Designing a nanobody against an Asp23/Gls24 family protein

This site poses a problem of mixed chemistry. Acidic and basic side chains, which give up water reluctantly, lie among small apolar patches on a largely helical surface. A binder has to cover the patches without stranding the charges. The target is an Asp23/Gls24 family envelope stress response protein from Saccharopolyspora, possibly just one domain of it, and the binder is a 120-residue nanobody.

Target sequence: MPEQPSASELSDRVLAHPSVVRLHGGAFGEITSLFPGYRVVGVRWPDDETVEIGVVLRLDQPVRTTVAELRDALTEELVGDIRVDVQVSDVETADDSPESA

Starting nanobody: QVQLQESGGGLVQPGGSLRLSCAASGLTLSDYAVSWYRQAPGKERELVATTSPRGGYTQYADSVKGRFTISRDNAKNTVSLQMNSLKPEDTAVYYCNLAVFEGKKFVDYWGQGTQVTVSS

Here is the predicted structure of the unmutated complex.
């Protein structure tokens, strides 16, 4: 297969989107890439043609819009016909202030 | 032009500390995700730490959790990596990375790197 970005590089990409709060490994930790001595949470290649991305999103725009932006931007960086599956595991309010309880 | 400059590397004994700094010109760092990567000779580059835009979330590689702290100084337009309890395994060139989501695409900026050597 053609050379692809590493799982770590993809995780860093995802965090660059302003509506992404953090990466997320899915309800059971299933969206995780495992390597000797370390792991990458929120990125997984279930096969040669699909990459799964798990995220927690900020509600600063419609979730559908953020998912489309991530899918489209990641597809531009991948080699060949790769399906990008974005799993939104949780959402948080756009207000990040710690003052309110 | 966006430019990143790392500083603060050097030679240190095991158990010692270093503070790396990444200074930016051409943009405001607080608006972007900033990461530290490292690459040891003969090894692949690996993510060390990331701070989200505006500093609300940080992520660390498992190998450095509890020892390294990423932080921002928005007044100086810098991001720092405090490295404590250094081990020989931390020896690498450390790079500052800025990832920008703009025009519906990701754009990377990299610094030149700063050498950290932990020698017993």
């Amino acid at each position: 297969m053609p050379e692809q970005p590493s799982a770590s590089e993809l995780s860093d990409r995802v965090l660059a989107h302003p509506s992404v709060v953090r990466l997320h490994g899915g309800a059971f930790g299933e969206i995780t890439s495992l390597f000797p001595g370390y792991r990458v949470v929120g990125v997984r290649w279930p096969d040669d043609e699909t990459v799964e991305i798990g995220v927690v999103l900020r509600l600063d725009q419609p979730v559908r819009t953020t998912v489309a932006e991530l899918r489209d931007a990641l597809t531009e960086e991948l080699v060949g016909d790769i399906r990008v599956d974005v799993q939104v595991s949780d959402v948080e309010t756009a207000d990040d202030s710690p003052e309110s309880a | 032009q966006v430019q990143l400059q790392e500083s603060g590397g050097g030679l240190v004994q095991p158990g010692g500390s270093l503070r790396l700094s990444c200074a930016a010109s051409g943009l405001t760092l607080s608006d972007y995700a900033v990461s530290w990567y490292r690459q040891a000779p003969g090894k692949e580059r690996e993510l060390v730490a990331t701070t989200s835009p505006r500093g609300g979330y940080t992520q660390y590689a498992d190998s450095v959790k509890g020892r390294f702290t990423i932080s921002r100084d928005n007044a100086k337009n810098t991001v720092s990596l405090q490295m404590n309890s250094l081990k020989p395994e931390d020896t690498a060139v450390y790079y500052c990375n800025l990832a920008v989501f703009e025009g519906k695409k990701f754009v990377d900026y990299w610094g030149q790197g700063t050498q950290v050597t932990v020698s017993s």

Numbering is sequential along each chain and follows no antibody scheme. All structures and outcomes are computed rather than measured, with each effect judged by comparing predicted interfaces.

At the start, the binder's Ser35 and Tyr37 hydrogen-bond to target Asp12. Binder Arg45, Asp62 and Asp108 form salt bridges with target Glu9, Arg39 and Arg13, respectively. Apolar contact comes from Thr50 and Tyr57 in CDR2 and from Phe101 and Phe106 in CDR3. Each candidate is built from, and compared with, the best design so far, which I call the parent sequence.

1. For the V100T variant, the predicted binding affinity improves. Val100 in CDR3 has no steady target contact, and the similarly shaped but more polar threonine only grazes target Ala16. Elsewhere, binder Thr50 gains a hydrogen bond to target Asp12, while binder Phe106 loses contact with Ala16. The benefit may therefore come indirectly, from a small adjustment in fit. V100T joins the parent sequence.

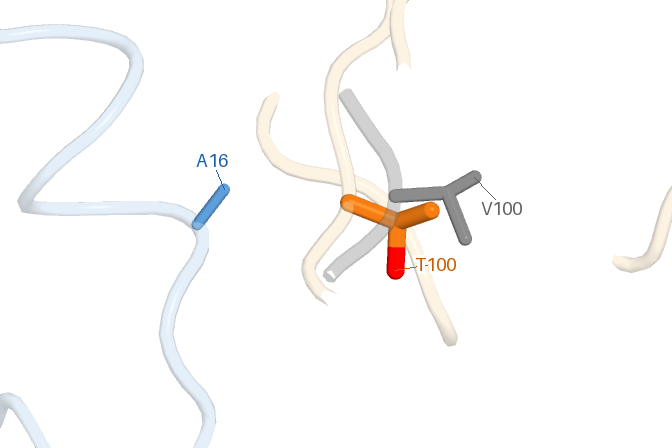
V100T beside target Ala16, with the old side chain in gray, the new one in orange and target residues in blue. Each close-up shows one of several predicted models, with close polar atoms joined by dashes; the discussion ignores those that don't recur across predictions.

2. Relative to the parent sequence, F101Y is predicted to strongly disfavor complex formation. Phe101 in CDR3 rests against target His17, Pro18, Glu69 and Ala73, but the tyrosine version finds no reliable binding position. The added hydroxyl needs room and a polar partner, which it may lack in this particular background. The change is dropped.

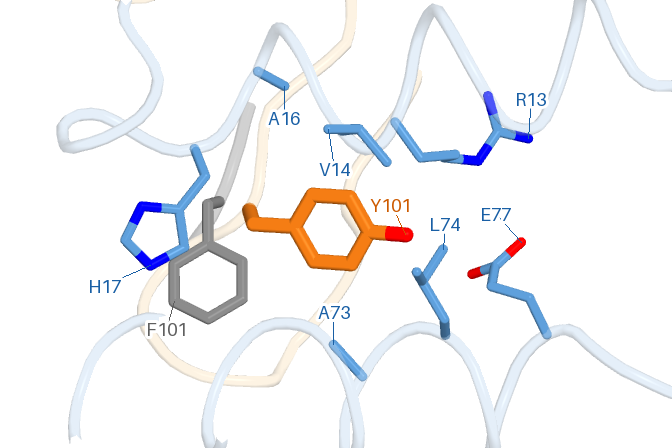
F101Y overlaid on the parent's pose, near target Arg13, His17, Ala73 and Glu77.

3. With Y57S, affinity for the target is expected to decrease sharply. Tyr57 in CDR2 lies against target Leu15 and Arg22, and a flat ring suits both a leucine and an arginine's long side chain. Serine is probably too short to cover either, and no convincing complex emerges. Tyr57 stays.

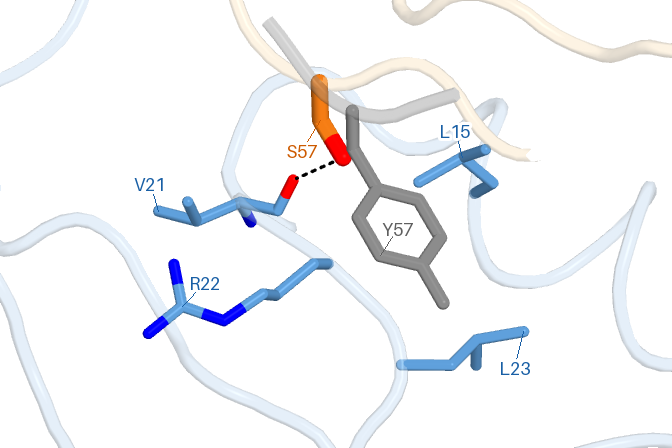
Y57S with target Leu15, Val21, Arg22 and Leu23.

4. For the F106Y variant, the modelled affinity declines steeply. Phe106 in CDR3 nestles among target Arg13, Ala73, Leu74 and Glu77, whereas the variant has no dependable placement. Despite the two charged neighbors, the ring probably occupies an apolar spot formed partly by their carbon stems, where burying a hydroxyl would be costly. Phe106 is retained.

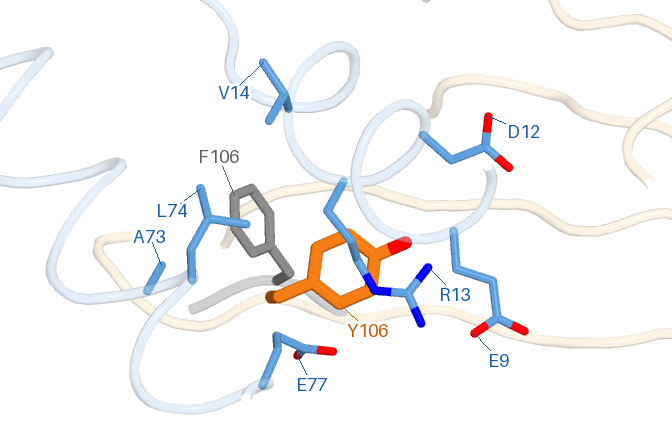
F106Y overlaid on the parent's pose, among target Arg13, Val14, Ala73, Leu74 and Glu77.

5. R54E and F101L together seem, in the prediction, to heavily disfavor complex formation. Arg54 in CDR2 sits near target Arg58, so glutamate could in principle relieve a repulsion. Leucine at 101 stays hydrophobic but gives up the flat face that meets target His17 and Pro18. The pair cannot be placed with confidence, and this candidate cannot separate the two effects. Neither is kept.

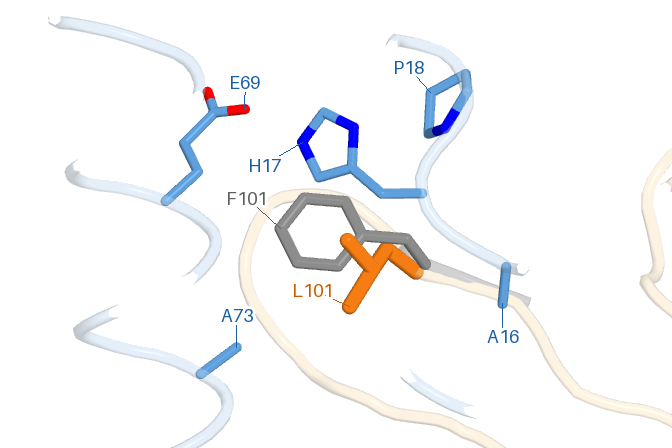
F101L overlaid on the parent's pose, with target His17, Pro18, Glu69 and Ala73.

6. Given F106R, predicted affinity drops a long way. Arginine might look like a partner for target Glu77, but it also brings positive charge toward target Arg13 and replaces the ring that covers Ala73 and Leu74. No clear binding mode results. As with tyrosine, the likely lesson is that this spot prefers a wholly apolar side chain. The parent sequence stands.

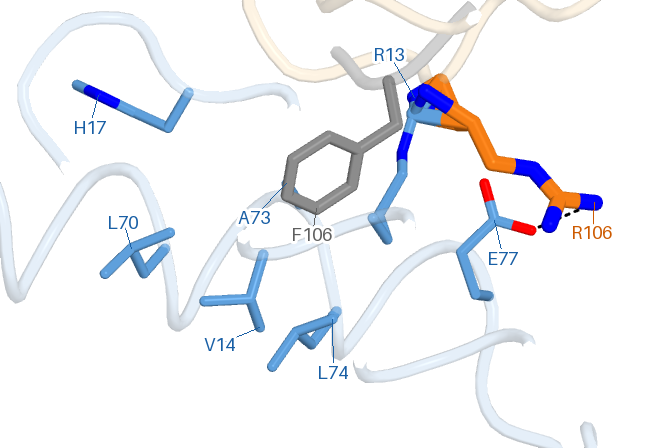
F106R among target Arg13, Leu70, Ala73, Leu74 and Glu77.

7. For the L29F variant, the computed affinity falls markedly. Leu29 in CDR1 makes no steady contact with the target, yet the phenylalanine version has no settled position on it. The contacts do not explain this, although a larger side chain could disturb how the loop sits on the nanobody. Leu29 stays.

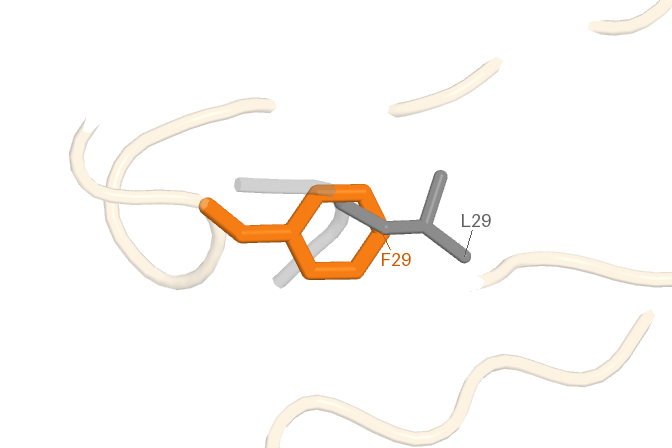
L29F, with no target residue close enough to be drawn.

8. Compared with the parent sequence, F101Q is predicted to make complex formation much less favorable. Glutamine offers a flexible polar amide where a rigid ring met target His17, Pro18, Glu69 and Ala73. The placement becomes uncertain, which suggests that possible hydrogen bonds are a poor trade for a broad contact surface. The change is discarded.

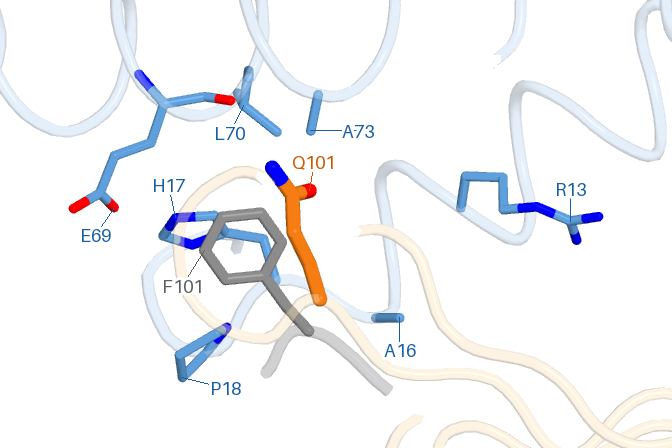
F101Q overlaid on the parent's pose, near target His17, Pro18, Glu69 and Ala73.

9. With A33Y, the expected affinity decreases greatly. Ala33 in CDR1 sits against target Ala16, and two alanines in contact imply a close approach between the proteins. A tyrosine probably cannot fit without pushing them apart, and the variant yields no trustworthy complex. Ala33 is kept.

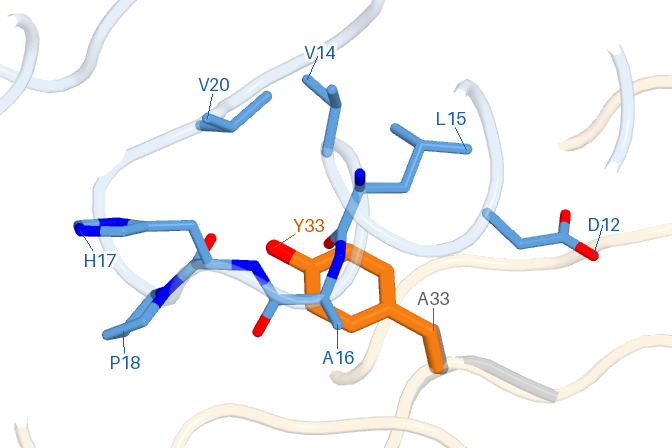
A33Y overlaid on the parent's pose, with target Asp12, Leu15, Ala16 and His17.

10. For the T100L variant, the predicted affinity holds steady. Leucine, like threonine, only brushes target Ala16, so its extra hydrophobic surface apparently finds little to cover. The salt bridge between binder Arg45 and target Glu9 disappears with no evident net cost. Thr100 remains in the parent sequence.

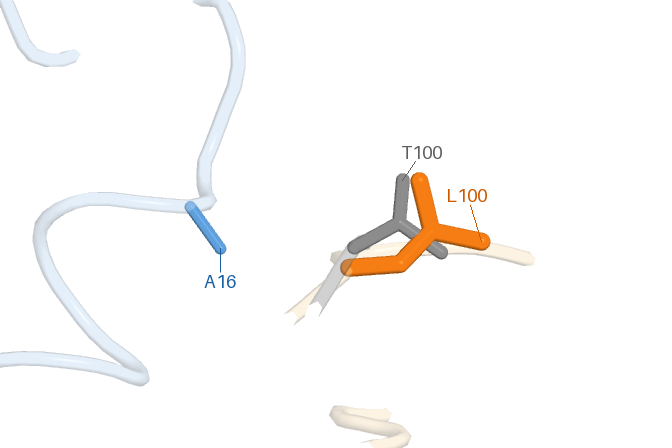
T100L beside target Ala16.

11. Relative to the parent sequence, D108S is predicted to favor complex formation. Asp108 in CDR3 forms a salt bridge with target Arg13, while serine makes only a glancing contact there, so the contacts alone do not explain the gain. One possibility is that the bridge fails to repay the cost of dehydrating a carboxylate near an otherwise acidic surface. D108S is carried forward alongside V100T.

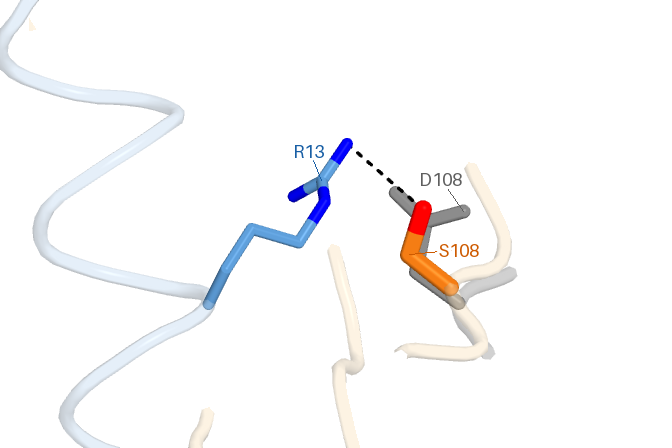
D108S beside target Arg13.

12. In the case of D31Y, affinity is expected to decrease substantially. Asp31 in CDR1 has no lasting contact with the target, but replacing it with a bulky neutral ring leaves the binding position unresolved. No lost contact accounts for that, and an effect on loop shape is only a guess. Asp31 stays.

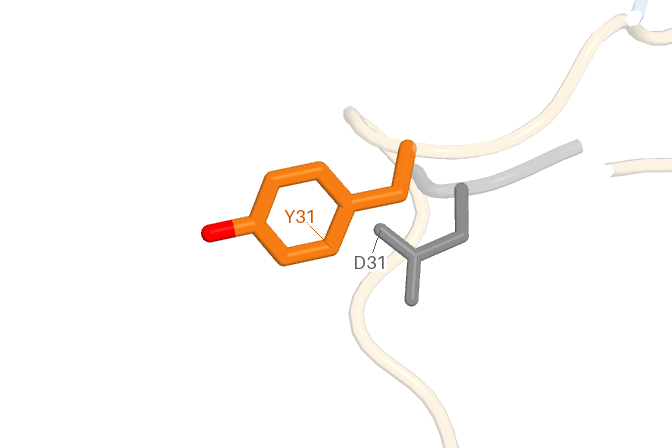
D31Y, with no target residue near enough to be shown.

13. For the variant with F101E and K104D, the modelled affinity declines severely. In the parent sequence, Phe101 touches target Glu69 as part of its patch, and Lys104 in CDR3 forms a salt bridge with that same glutamate. The pair removes both ring and bridge and puts two negative charges near Glu69. Repulsion and lost packing could each explain why no credible complex appears. Both changes are dropped.

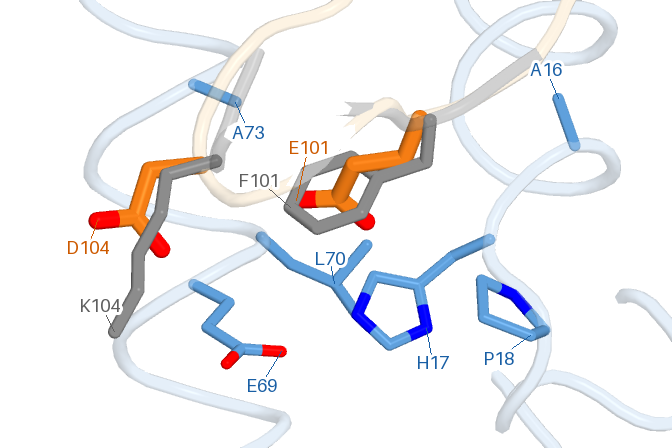
F101E and K104D overlaid on the parent's pose, near target His17, Pro18, Glu69 and Ala73.

14. F101Y, now on the parent sequence carrying Ser108, is predicted to strongly disfavor complex formation. The ring's contacts with target His17, Pro18, Glu69 and Ala73 again give way to an uncertain placement. D108S is apparently not enough to make the hydroxyl acceptable, and the parent sequence is unchanged.

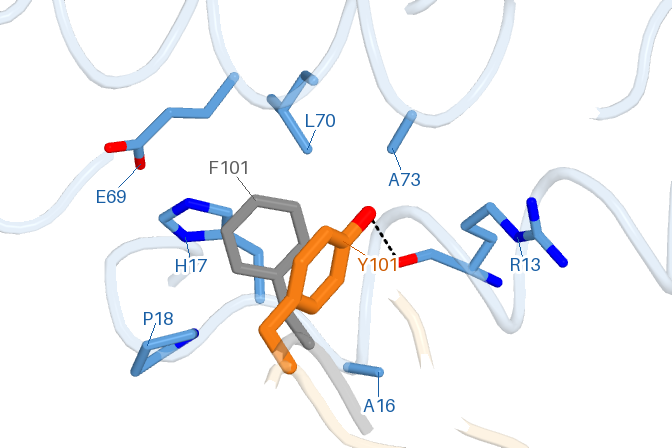
F101Y with target His17, Pro18, Glu69, Leu70 and Ala73.

15. With Y57N, computed affinity for the target goes down sharply. Asparagine is larger than serine and can hydrogen-bond, but it has no ring to lay over target Leu15 and Arg22, and this variant also lacks a well-defined complex. The two results suggest that Tyr57 contributes through size and aromatic surface, which small polar groups cannot replace. It stays.

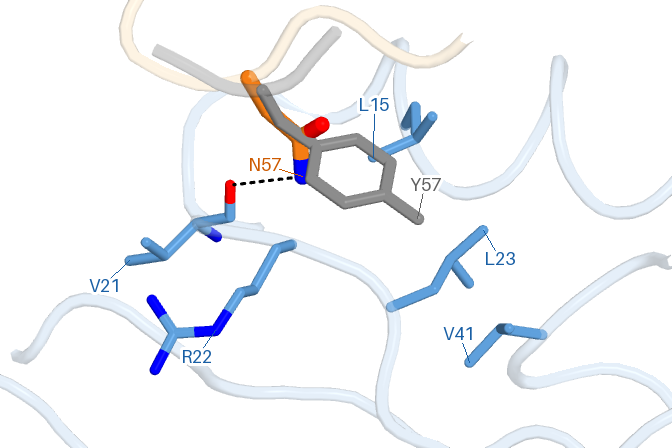
Y57N with target Leu15, Val21, Arg22 and Leu23.

16. For the variant with A99V and F101Y, the predicted affinity improves greatly. Ala99 in CDR3 only skims target Asp12 and Ala16, whereas valine presses against Asp12, Arg13 and Ala16, apparently filling a gap. Tyr101 keeps the phenylalanine's contacts with target His17, Pro18, Glu69 and Ala73. Binder Lys104 loses its bridge to Glu69, and binder Phe106 loses a contact with target Val14. This candidate differs from candidate 14 only by the valine, which may seat the loop so that tyrosine fits. A99V is never tested alone, so whether the hydroxyl adds anything is unknown. Both changes enter the parent sequence.

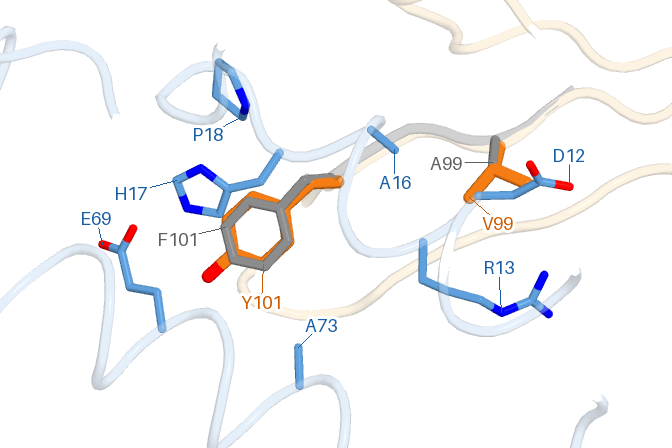
A99V and F101Y with target Asp12, Arg13, Ala16, His17, Pro18, Glu69 and Ala73.

17. Against the new parent sequence, V99T with Y101S is predicted to be far less favorable for complex formation. Threonine swaps a methyl for a hydroxyl where valine meets target Asp12, Arg13 and Ala16, and serine removes the ring from His17 and Pro18. No firm binding position remains. Lost apolar contact is the likely cause, though it cannot be assigned to either change. Neither is adopted.

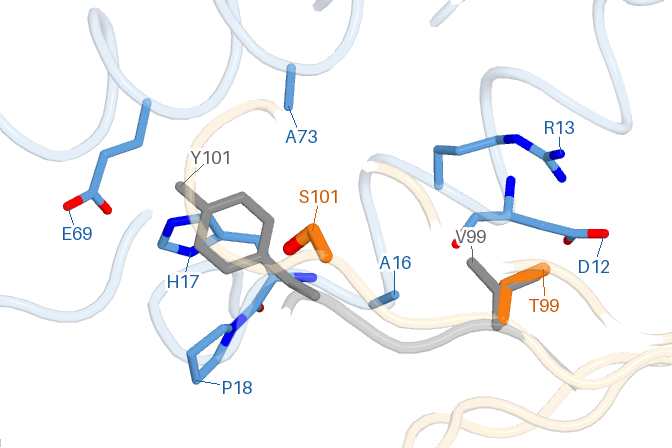
V99T and Y101S overlaid on the parent's pose, near target Asp12, Arg13, Ala16, His17 and Pro18.

18. With G103N, affinity for the target is expected to stay put. Neither glycine nor asparagine at this CDR3 position makes steady contact with the target. Asparagine tolerates many of the backbone shapes that glycine adopts in turns, which may be why the loop accepts it. Gly103 is retained.

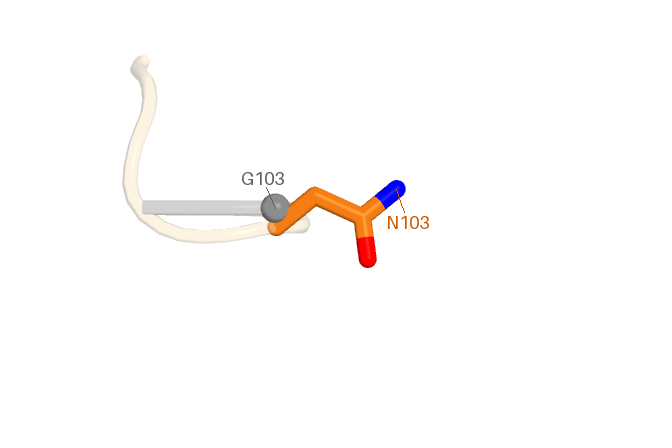
G103N, with no target residue within drawing distance.

19. For the K104R variant, the modelled affinity is essentially unchanged. Lys104 now only brushes target Ala73, and arginine does the same without restoring the bridge to Glu69. Exchanging one long cation for another at the edge of the site seems to matter little, so Lys104 stays.

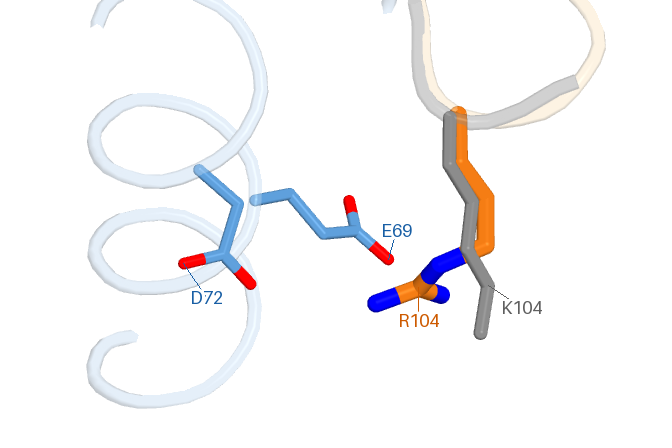
K104R with target Glu69 and Asp72.

The best design overall is candidate 16, which carries A99V, V100T, F101Y and D108S. Its predicted binding is far better than that of the starting nanobody, and its interface is modelled with confidence.

Final sequence: QVQLQESGGGLVQPGGSLRLSCAASGLTLSDYAVSWYRQAPGKERELVATTSPRGGYTQYADSVKGRFTISRDNAKNTVSLQMNSLKPEDTAVYYCNLVTYEGKKFVSYWGQGTQVTVSS

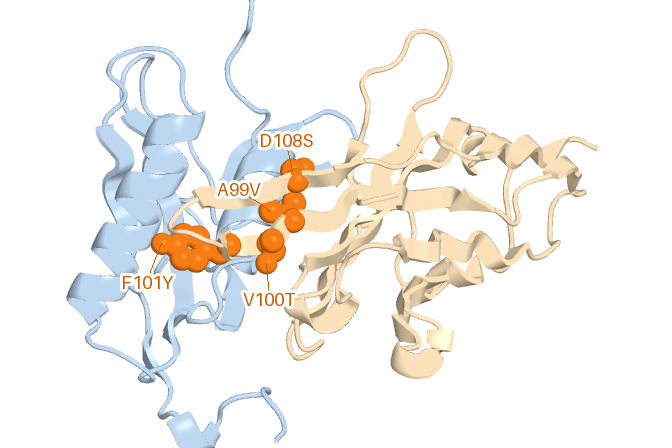
The whole final complex, with the target in pale blue, the binder in pale orange and the side chains that differ from the start as orange spheres.

For this target, the predictions favor three aromatic contacts. Binder position 57 wants a broad ring over target Leu15 and Arg22, and position 106 favors phenylalanine against Arg13, Ala73 and Leu74. Position 101 wants a ring over His17, Pro18, Glu69 and Ala73, with tyrosine succeeding only alongside Val99. That valine supplies compact apolar bulk against target Asp12, Arg13 and Ala16, while binder position 33 seems to need a small side chain to approach Leu15 and Ala16.

The polar core of the modelled interface is target Asp12, which accepts hydrogen bonds from binder Ser35, Tyr37 and Thr50, although none of those three is varied here. Salt bridges look less important, since neutral serine is favored over aspartate at 108 and the best design does without the Lys104 bridge. Threonine and leucine do about equally well at 100, and positions 103 and 104 tolerate the mild changes tried.

The predictions argue against small polar residues at 57, non-aromatic residues at 101, and a hydroxyl or positive charge at 106. They also disfavor acidic replacements at 101 and 104 together, near target Glu69, and bulky rings at CDR1 positions 29, 31 and 33, even where the original side chain makes no steady contact with the target.